# Mutations in a minibinder against an ArsR-family regulator

The binder covered a surface of helices, strands and connecting loops on an ArsR-family transcriptional regulator from the Rhizobium/Agrobacterium group. All structures and outcomes described here were computed, and none was measured in an assay.

Target sequence: MRSAAENAVYFQQCGQLLNILSNAKRLQVVLTLANGEQSVTHLAHEVNMSQSALSQHLAKMREAGVVRTRRQGLVVYYRLVMPEFIGLLKEVVLYLEANSKKA

Starting binder, 92 residues: PSEELLKKFRDAKDEFFNLYMAIKTLDDDQEDEIEEVFDEFVKEYPDLFDDFIDWIEYLLDNGDDDDDYDEEALEKAYRHARRYRRRRRRRR

In silico complex, binder last:
């Protein structure tokens, strides 16, 4: 069983993750990565974002531990650190899409 | 920057970006891996390496608020690319 101090650390980490994921383009990146690792060039195309803008978002996500990298030759691939979190994010997106006309 | 130079950057945009990202994701002290990345780039694209350095210089010179690239990462790639170029000239 976790102590009160350990629970406080987990809540802080959860808040930091949510802050990183509070950006619409970063959410699209996460959902694209839900299907597996992707190169940065494919990610930029999939989310309709410039390569330079994507690299800044990916740096923030990597710093926060949301994604990690693997290199093969000249190509860097990004993957989600904990893909299980995706289910919750997908439900948020589906809920908002179903109710977008009321916003 | 000349129209010819901008055309070169546009034509090799993906190649330059991939090299930039490979260097960006390595730590500075991973010098052997960084050299390996440059070796692979020069082998695959022998005519583009000096253009990559020009591309980084262009981005650093145009580093106002609308530049999406991280200046620290650009300077890192620049340092390593120039170091690699010096080493390659000595080994020729």
């Amino acid at each position: 069983m976790r102590s009160a101090a350990e629970n406080a650390v987990y809540f802080q980490q959860c808040g930091q993750l949510l802050n990183i994921l509070s950006n619409a383009k970063r959410l699209q990146v996460v959902l694209t990565l839900a299907n597996g690792e992707q190169s940065v060039t494919h990610l930029a195309h999939e989310v309709n974002m410039s390569q330079s803008a994507l690299s800044q978002h990916l740096a923030k996500m990597r710093e926060a531990g949301v994604v990690r990298t693997r290199r093969q030759g000249l190509v860097v691939y990004y993957r989600l650190v904990m893909p299980e979190f995706i289910g919750l994010l997908k439900e948020v997106v589906l809920y908002l899409e179903a109710n977008s006309k009321k916003a | 920057p000349s129209e010819e130079l901008l055309k070169k950057f546009r034509d090799a945009k993906d190649e330059f970006f991939n090299l930039y990202m490979a260097i960006k994701t390595l730590d500075d002290d991973q010098e052997d891996e960084i050299e390996e990345v440059f070796d692979e780039f020069v082998k695959e694209y022998p005519d583009l390496f000096d253009d990559f350095i020009d591309w980084i210089e262009y981005l650093l010179d145009n580093g106002d608020d609308d530049d999406d690239y991280d200046e620290e990462a650009l300077e890192k790639a620049y340092r390593h690319a120039r170091r690699y170029r010096r080493r390659r000239r000595r080994r020729r």

The binder's first helix lay against target Val40, Gln51, Ser55, Arg62 and Tyr78. Its second helix met target Arg71, Gly73 and Leu74, and a later loop reached target Ser52, Ala53 and Gln56. Each mutant was made from, and compared with, the best design up to that point, called the template.

## Asp14Asn and Phe17Ile

With Asp14Asn and Phe17Ile in the first helix, predicted binding was far weaker. Asp14 had hydrogen-bonded to target Gln51, while Phe17 rested against target Val40, Gln51 and Ser55. The mutant could not be placed reliably, and the loss of the charge could not be separated from the loss of the ring.

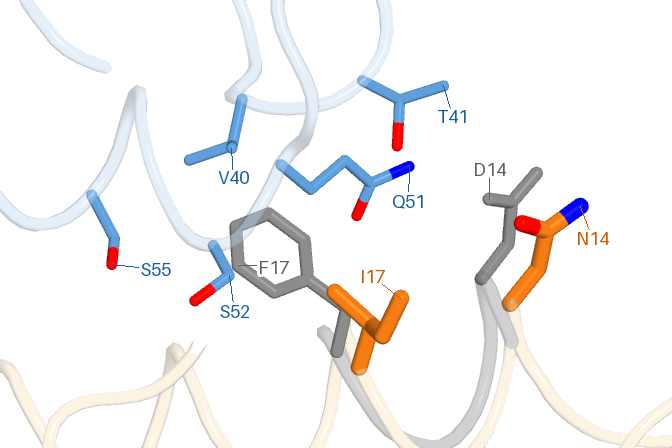
Asp14Asn and Phe17Ile near target Val40, Gln51 and Ser55, with old side chains gray, new ones orange and target residues blue. Dashes in these pictures mark polar contacts in a single prediction; only those that persist from model to model count as bonds in the text.

## Phe17Tyr

The calculation strongly disfavored Phe17Tyr and gave no dependable pose. Tyrosine kept the ring that had met target Val40, Gln51 and Ser55, adding only a hydroxyl. The site may have lacked room or a hydrogen-bond partner for that group.

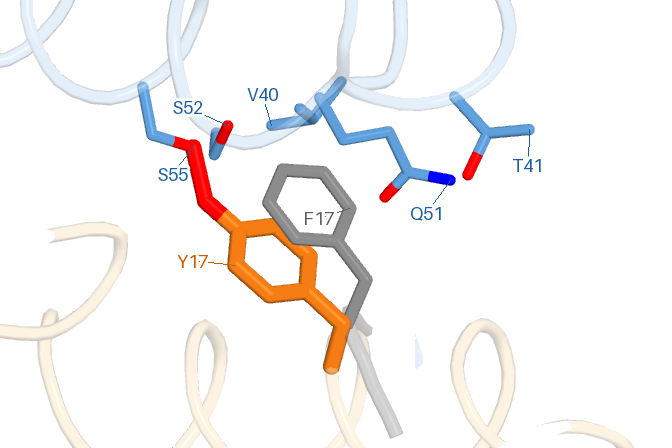
Phe17Tyr beside target Val40, Gln51 and Ser55.

## Phe17Leu

Phe17Leu was predicted to diminish binding sharply, leaving the binder's placement uncertain. Leucine is hydrophobic but lacks a broad, flat face. Together with the tyrosine result, this suggested that the patch around target Val40 required the particular shape of phenylalanine.

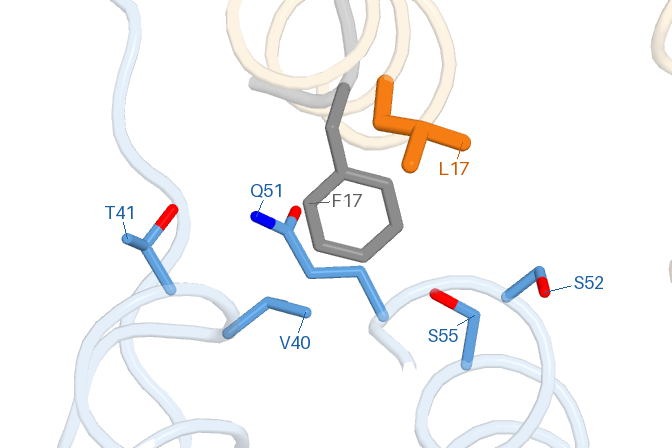
Phe17Leu beside target Val40, Gln51 and Ser55.

## Ala22Pro

Predicted binding was much weaker with Ala22Pro, and no reliable complex emerged. Ala22 had only grazed target Arg71, Leu74 and Val76. Proline cannot donate a backbone hydrogen bond, so it probably distorted the first helix next to the contacting Met21.

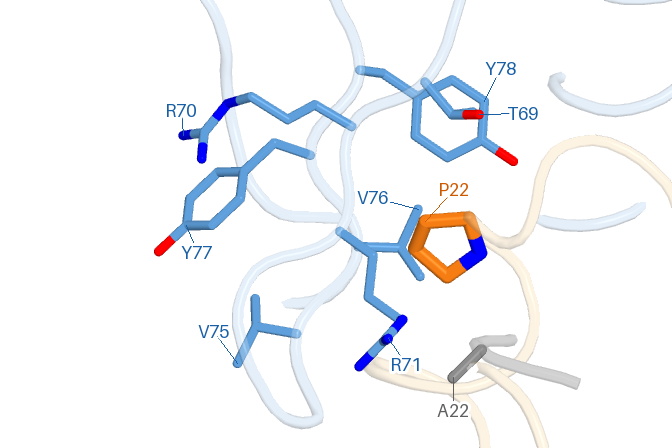
Ala22Pro overlaid on the template's pose, near target Arg71, Val76 and Tyr78.

## Phe17Leu and Thr25Asn

The pairing of Phe17Leu with Thr25Asn was heavily disfavored by the calculation, which found no trustworthy pose. Thr25, further along the first helix, had leaned on target Arg62 and made a main-chain hydrogen bond to it. Since Phe17Leu alone had caused a large loss, the effect of Asn25 remained unknown.

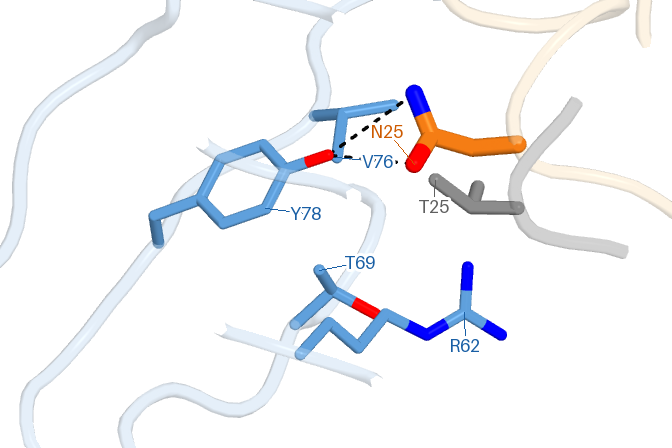
Thr25Asn near target Arg62, Thr69, Val76 and Tyr78.

## Asp68Lys

The loop mutation Asp68Lys greatly weakened predicted binding. Asp68 had hydrogen-bonded to target Ser52, touched target Ala53 and made a main-chain hydrogen bond to target Gln56. A long, positive side chain may have upset this close polar fit, although no reliable pose was available to confirm it.

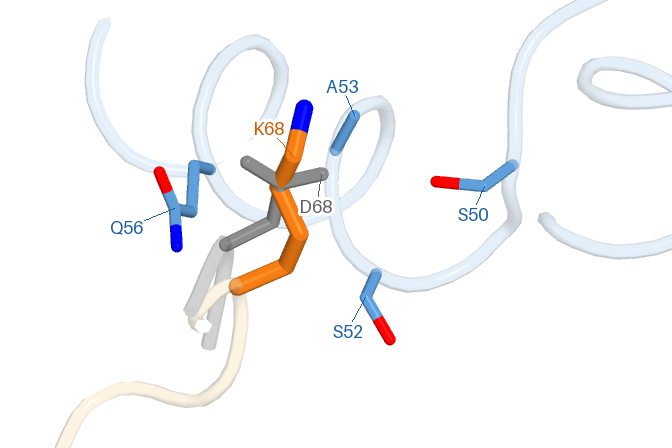
Asp68Lys near target Ser50, Ser52, Ala53 and Gln56.

## Asn18Tyr

Asn18Tyr, in the first helix, was predicted to diminish binding severely. Asn18 had made only glancing contact with target Val40, Thr41 and Leu74. The mutant had no well-defined placement, perhaps because the ring was too large for the space between the proteins.

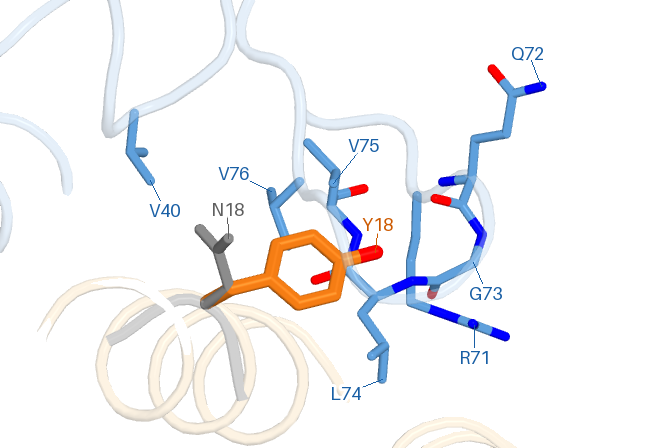
Asn18Tyr overlaid on the template's pose, near target Val40, Leu74 and Val76.

## Met21Trp

Met21Trp left predicted binding far weaker and the complex uncertain. From the first helix, Met21 had fitted against target Val40, Ser55 and Tyr78. Its slender, flexible chain presumably followed a contour that a rigid indole could not.

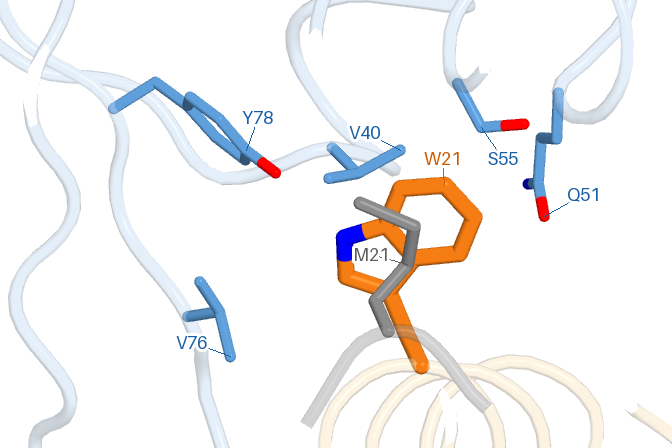
Met21Trp among target Val40, Ser55, Val76 and Tyr78.

## Phe41Tyr

The calculation disfavored Phe41Tyr in the second helix. Both rings contacted target Leu74, but other contacts shifted. Binder Lys24 gained a hydrogen bond to target Ser55, and binder Glu44 replaced Glu40 against target Leu74. Packing was lost between Phe17 and target Ser55, and between Thr25 and target Arg62. The hydroxyl may have nudged the binder into a poorer seating.

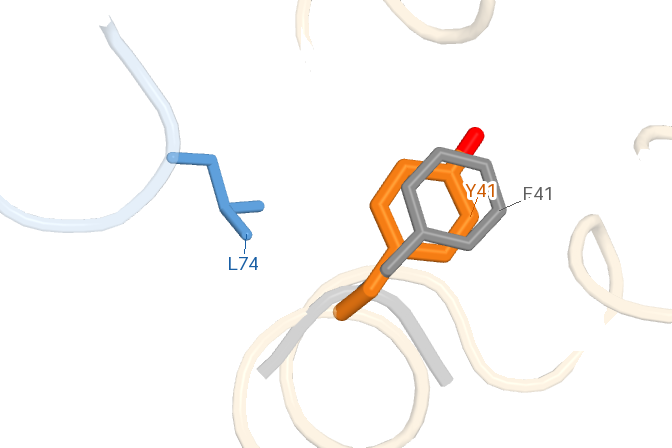
Phe41Tyr beside target Leu74.

## Phe17Lys

With Phe17Lys, predicted binding was much weaker and no convincing pose was obtained. A flexible, charged chain replaced the ring next to the nonpolar target Val40. Burying that charge was probably costly, and lysine, like the other replacements, could not reproduce the shape of phenylalanine.

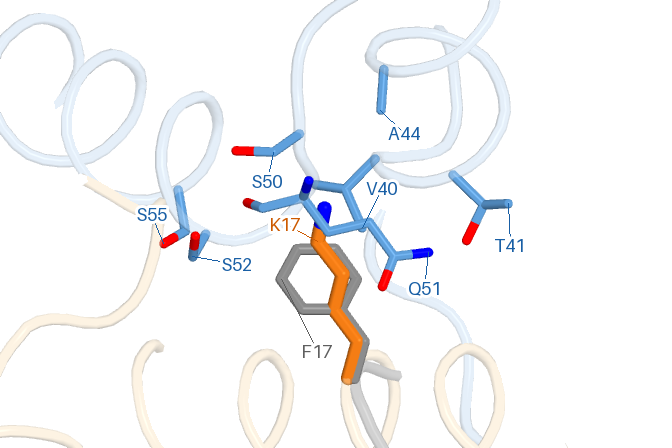
Phe17Lys overlaid on the template's pose, near target Val40, Gln51 and Ser55.

## Glu40Leu

Glu40Leu, in the second helix, was predicted to boost binding, and this mutant became the template. Glu40 had formed a salt bridge with target Arg71 while lying against target Gly73 and Leu74. Leucine gave up the bridge but kept both packing contacts, and binder Asp68 ceased to pack against target Ser52. A hydrophobic side chain probably suited the nonpolar target loop better, especially as binder Glu36 still paired with the arginine.

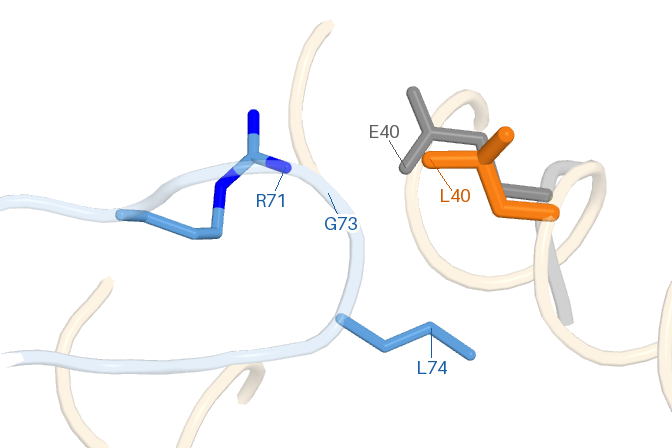
Glu40Leu near target Arg71, Gly73 and Leu74.

## Thr25Glu

Thr25Glu left predicted binding essentially unchanged and was not kept. Glutamate stayed against target Arg62, formed a salt bridge with it, touched target Val76 and hydrogen-bonded to target Tyr78. However, the main-chain bond to the arginine disappeared, as did a bond from Lys24 to the backbone of target Ser55. Gains and losses apparently cancelled.

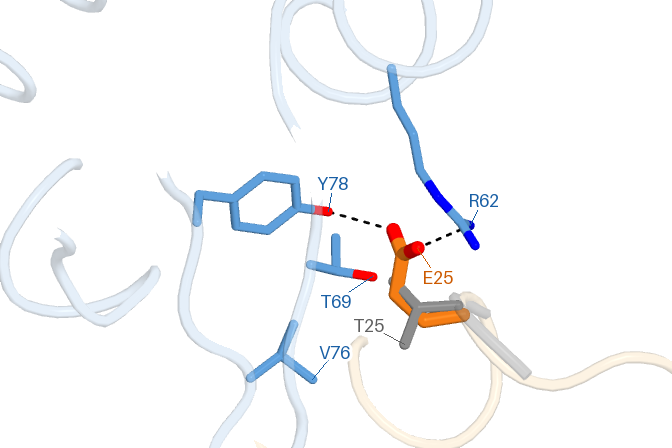
Thr25Glu near target Arg62, Val76 and Tyr78.

## Lys13His and Tyr20Asn

Together, Lys13His and Tyr20Asn in the first helix were strongly disfavored by the calculation. His13 hydrogen-bonded to target Gln51, where lysine had packed, and Asn20 lost the tyrosine's faint contact with target Ser55. Phe17 gained contact with target Ser52, while the packing of Thr25 moved from target Arg62 to Val76. These modest shifts did not explain so large an effect, and neither mutation was tested alone.

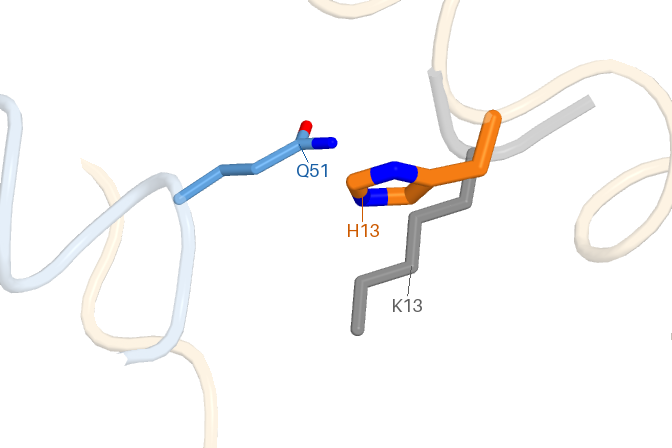
Lys13His beside target Gln51.

## Phe41Val and Tyr45Arg

Predicted binding was weaker with Phe41Val and Tyr45Arg. Val41 still met target Leu74, whereas Arg45, in the following loop, lost the tyrosine's light touch on it. Asp14 gained contact with target Thr41. Thinner hydrophobic cover over the target leucine was a plausible cause, to which either mutation could have contributed.

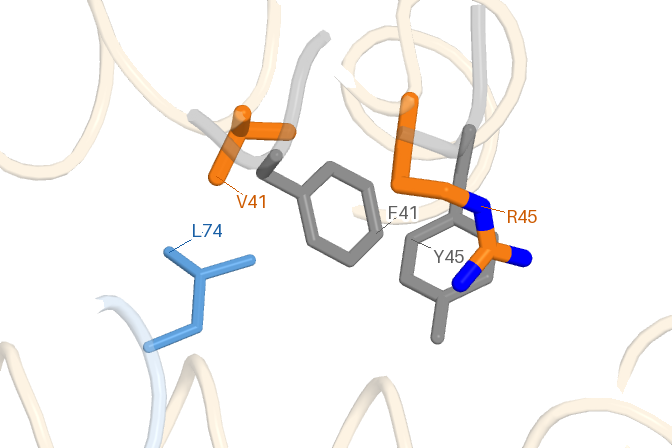
Phe41Val and Tyr45Arg near target Leu74.

## Tyr69His

The calculation was about neutral toward the loop mutation Tyr69His, so the template was retained. Tyr69 had rested on target Ser52, whereas histidine only brushed target Gln56. Asp14 again picked up target Thr41. Either the tyrosine contact mattered little or its loss was offset.

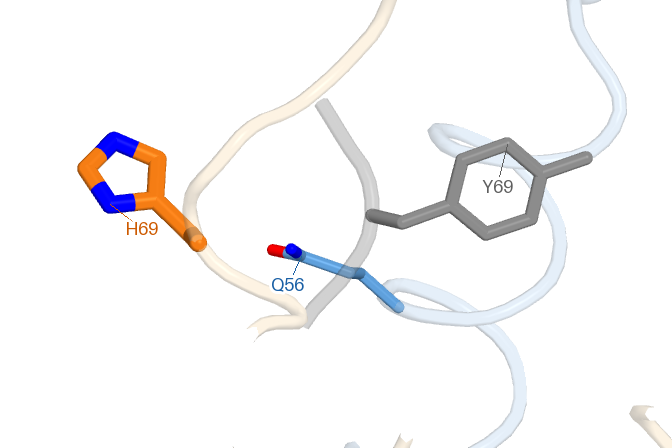
Tyr69His near target Gln56, with the template overlaid on the mutant's pose.

## Gln30Asp

Gln30Asp gave stronger predicted binding and was carried forward. Neither side chain, in the loop between the first two helices, made a lasting contact with the target. Nearby, however, binder Glu33 gained packing and a salt bridge with target Arg71. The benefit was probably indirect, perhaps through the positioning of the second helix.

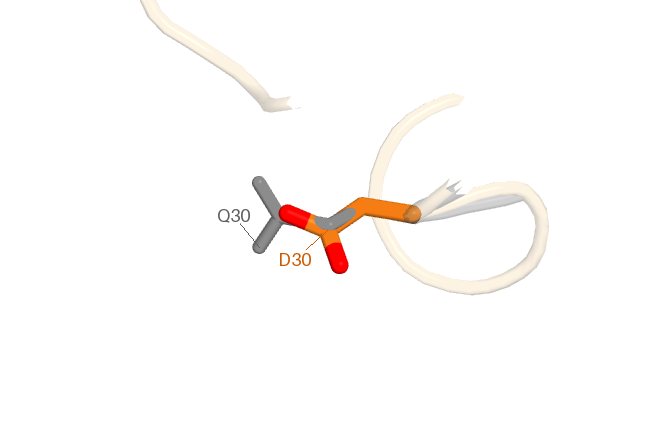
Gln30Asp, with no target residue near enough to be drawn.

## Lys24Ile and Asp68Ser

The combination of Lys24Ile and Asp68Ser was favored by the calculation, and both entered the template. In the first helix, Ile24 gave up the lysine's hydrogen bond to the backbone of target Ser55 and lightly touched target Arg62. Ser68 kept the main-chain bond to target Gln56 but lost the aspartate's contacts with target Ser52, and Phe17 no longer met target Ser55.

These contacts did not account for the gain. Removing a positive charge near target Arg62 may have helped, and a small serine may have fitted the loop where lysine had not, but neither mutation was isolated.

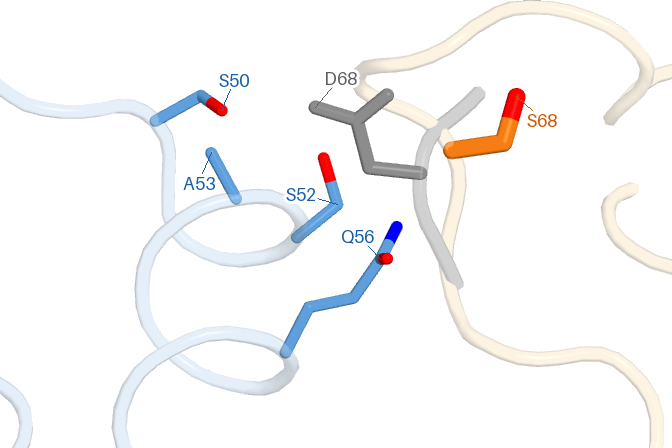
Asp68Ser near target Ser50, Ser52, Ala53 and Gln56.

## Asp14Leu and Phe17Gln

Asp14Leu with Phe17Gln was predicted to diminish binding greatly, and the binder could not be positioned with confidence. Leucine could not make the aspartate's hydrogen bond to target Gln51, and glutamine put a polar amide where the ring had met target Val40. Either mismatch might have been responsible.

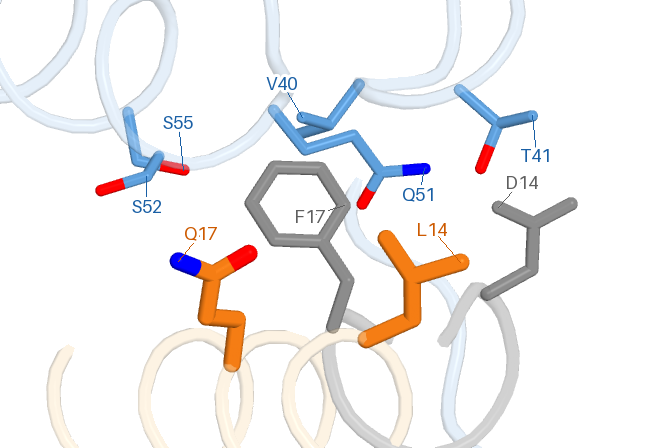
Asp14Leu and Phe17Gln near target Val40, Thr41 and Gln51.

## Thr25Phe

Thr25Phe made predicted binding weaker. Phenylalanine preserved both the packing and the main-chain bond with target Arg62, and also reached target Thr69, Arg71 and Val76. The added contacts did not explain the decline. Since glutamate had been tolerated here, this partly polar patch may have suited polar side chains better than a bulky ring.

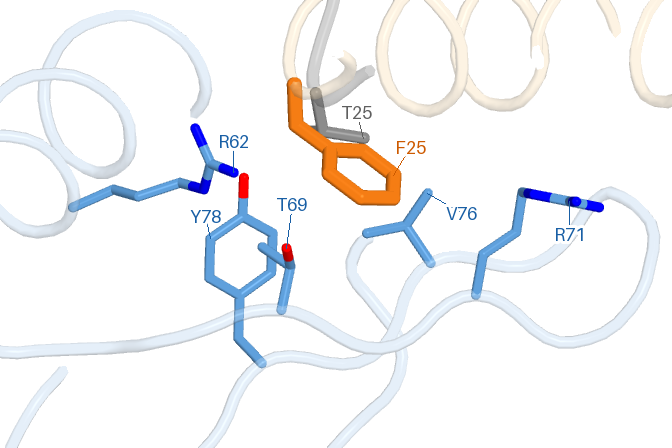
Thr25Phe near target Arg62, Thr69, Arg71 and Val76.

## The design with Lys24Ile, Gln30Asp, Glu40Leu and Asp68Ser

The best design carried Lys24Ile, Gln30Asp, Glu40Leu and Asp68Ser. Its predicted binding was far stronger than that of the starting binder, and its interface was modelled with confidence.

Final sequence: PSEELLKKFRDAKDEFFNLYMAIITLDDDDEDEIEEVFDLFVKEYPDLFDDFIDWIEYLLDNGDDDDSYDEEALEKAYRHARRYRRRRRRRR

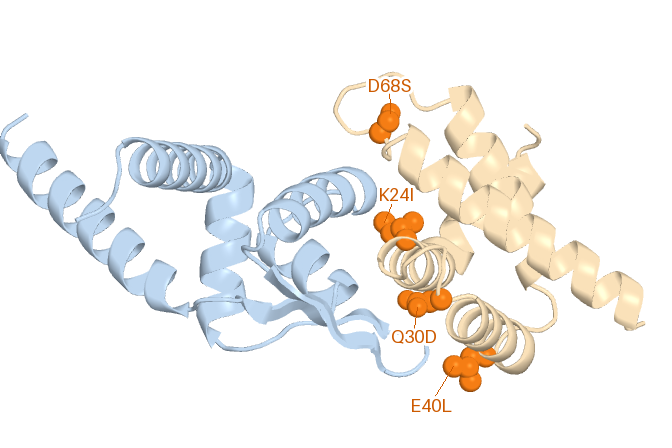
The final complex, with the target pale blue, the binder pale orange and side chains that differ from the start as orange spheres.

## What the target favored

On the binder's first helix, the predictions favored phenylalanine at 17 against target Val40 and Gln51, and a flexible methionine at 21 against target Val40, Ser55 and Tyr78. Polar residues flanked this core, with Lys13 and Asp14 at target Gln51 and Thr25 at target Arg62, although positions 13 and 14 were never varied alone.

On the second helix, they favored hydrophobic Leu40 and Phe41 over target Leu74, while acidic Glu33 and Glu36, supported by Val37, engaged target Arg71. Aspartate at binder position 30 was preferred despite making no steady contact. Binder loop residues Asp66, Asp67 and Ser68 held target Ser52 and Gln56 through main-chain hydrogen bonds, and a short side chain appeared to suit position 68, where serine was favored jointly with Ile24.

The predictions argued against replacing binder Phe17, placing proline at 22, introducing bulky aromatics at 18, 21 or 25, adding a hydroxyl to Phe41, or putting lysine at 68. They appeared to reward side chains that matched the local shape and polarity of the target more than those that simply added contacts.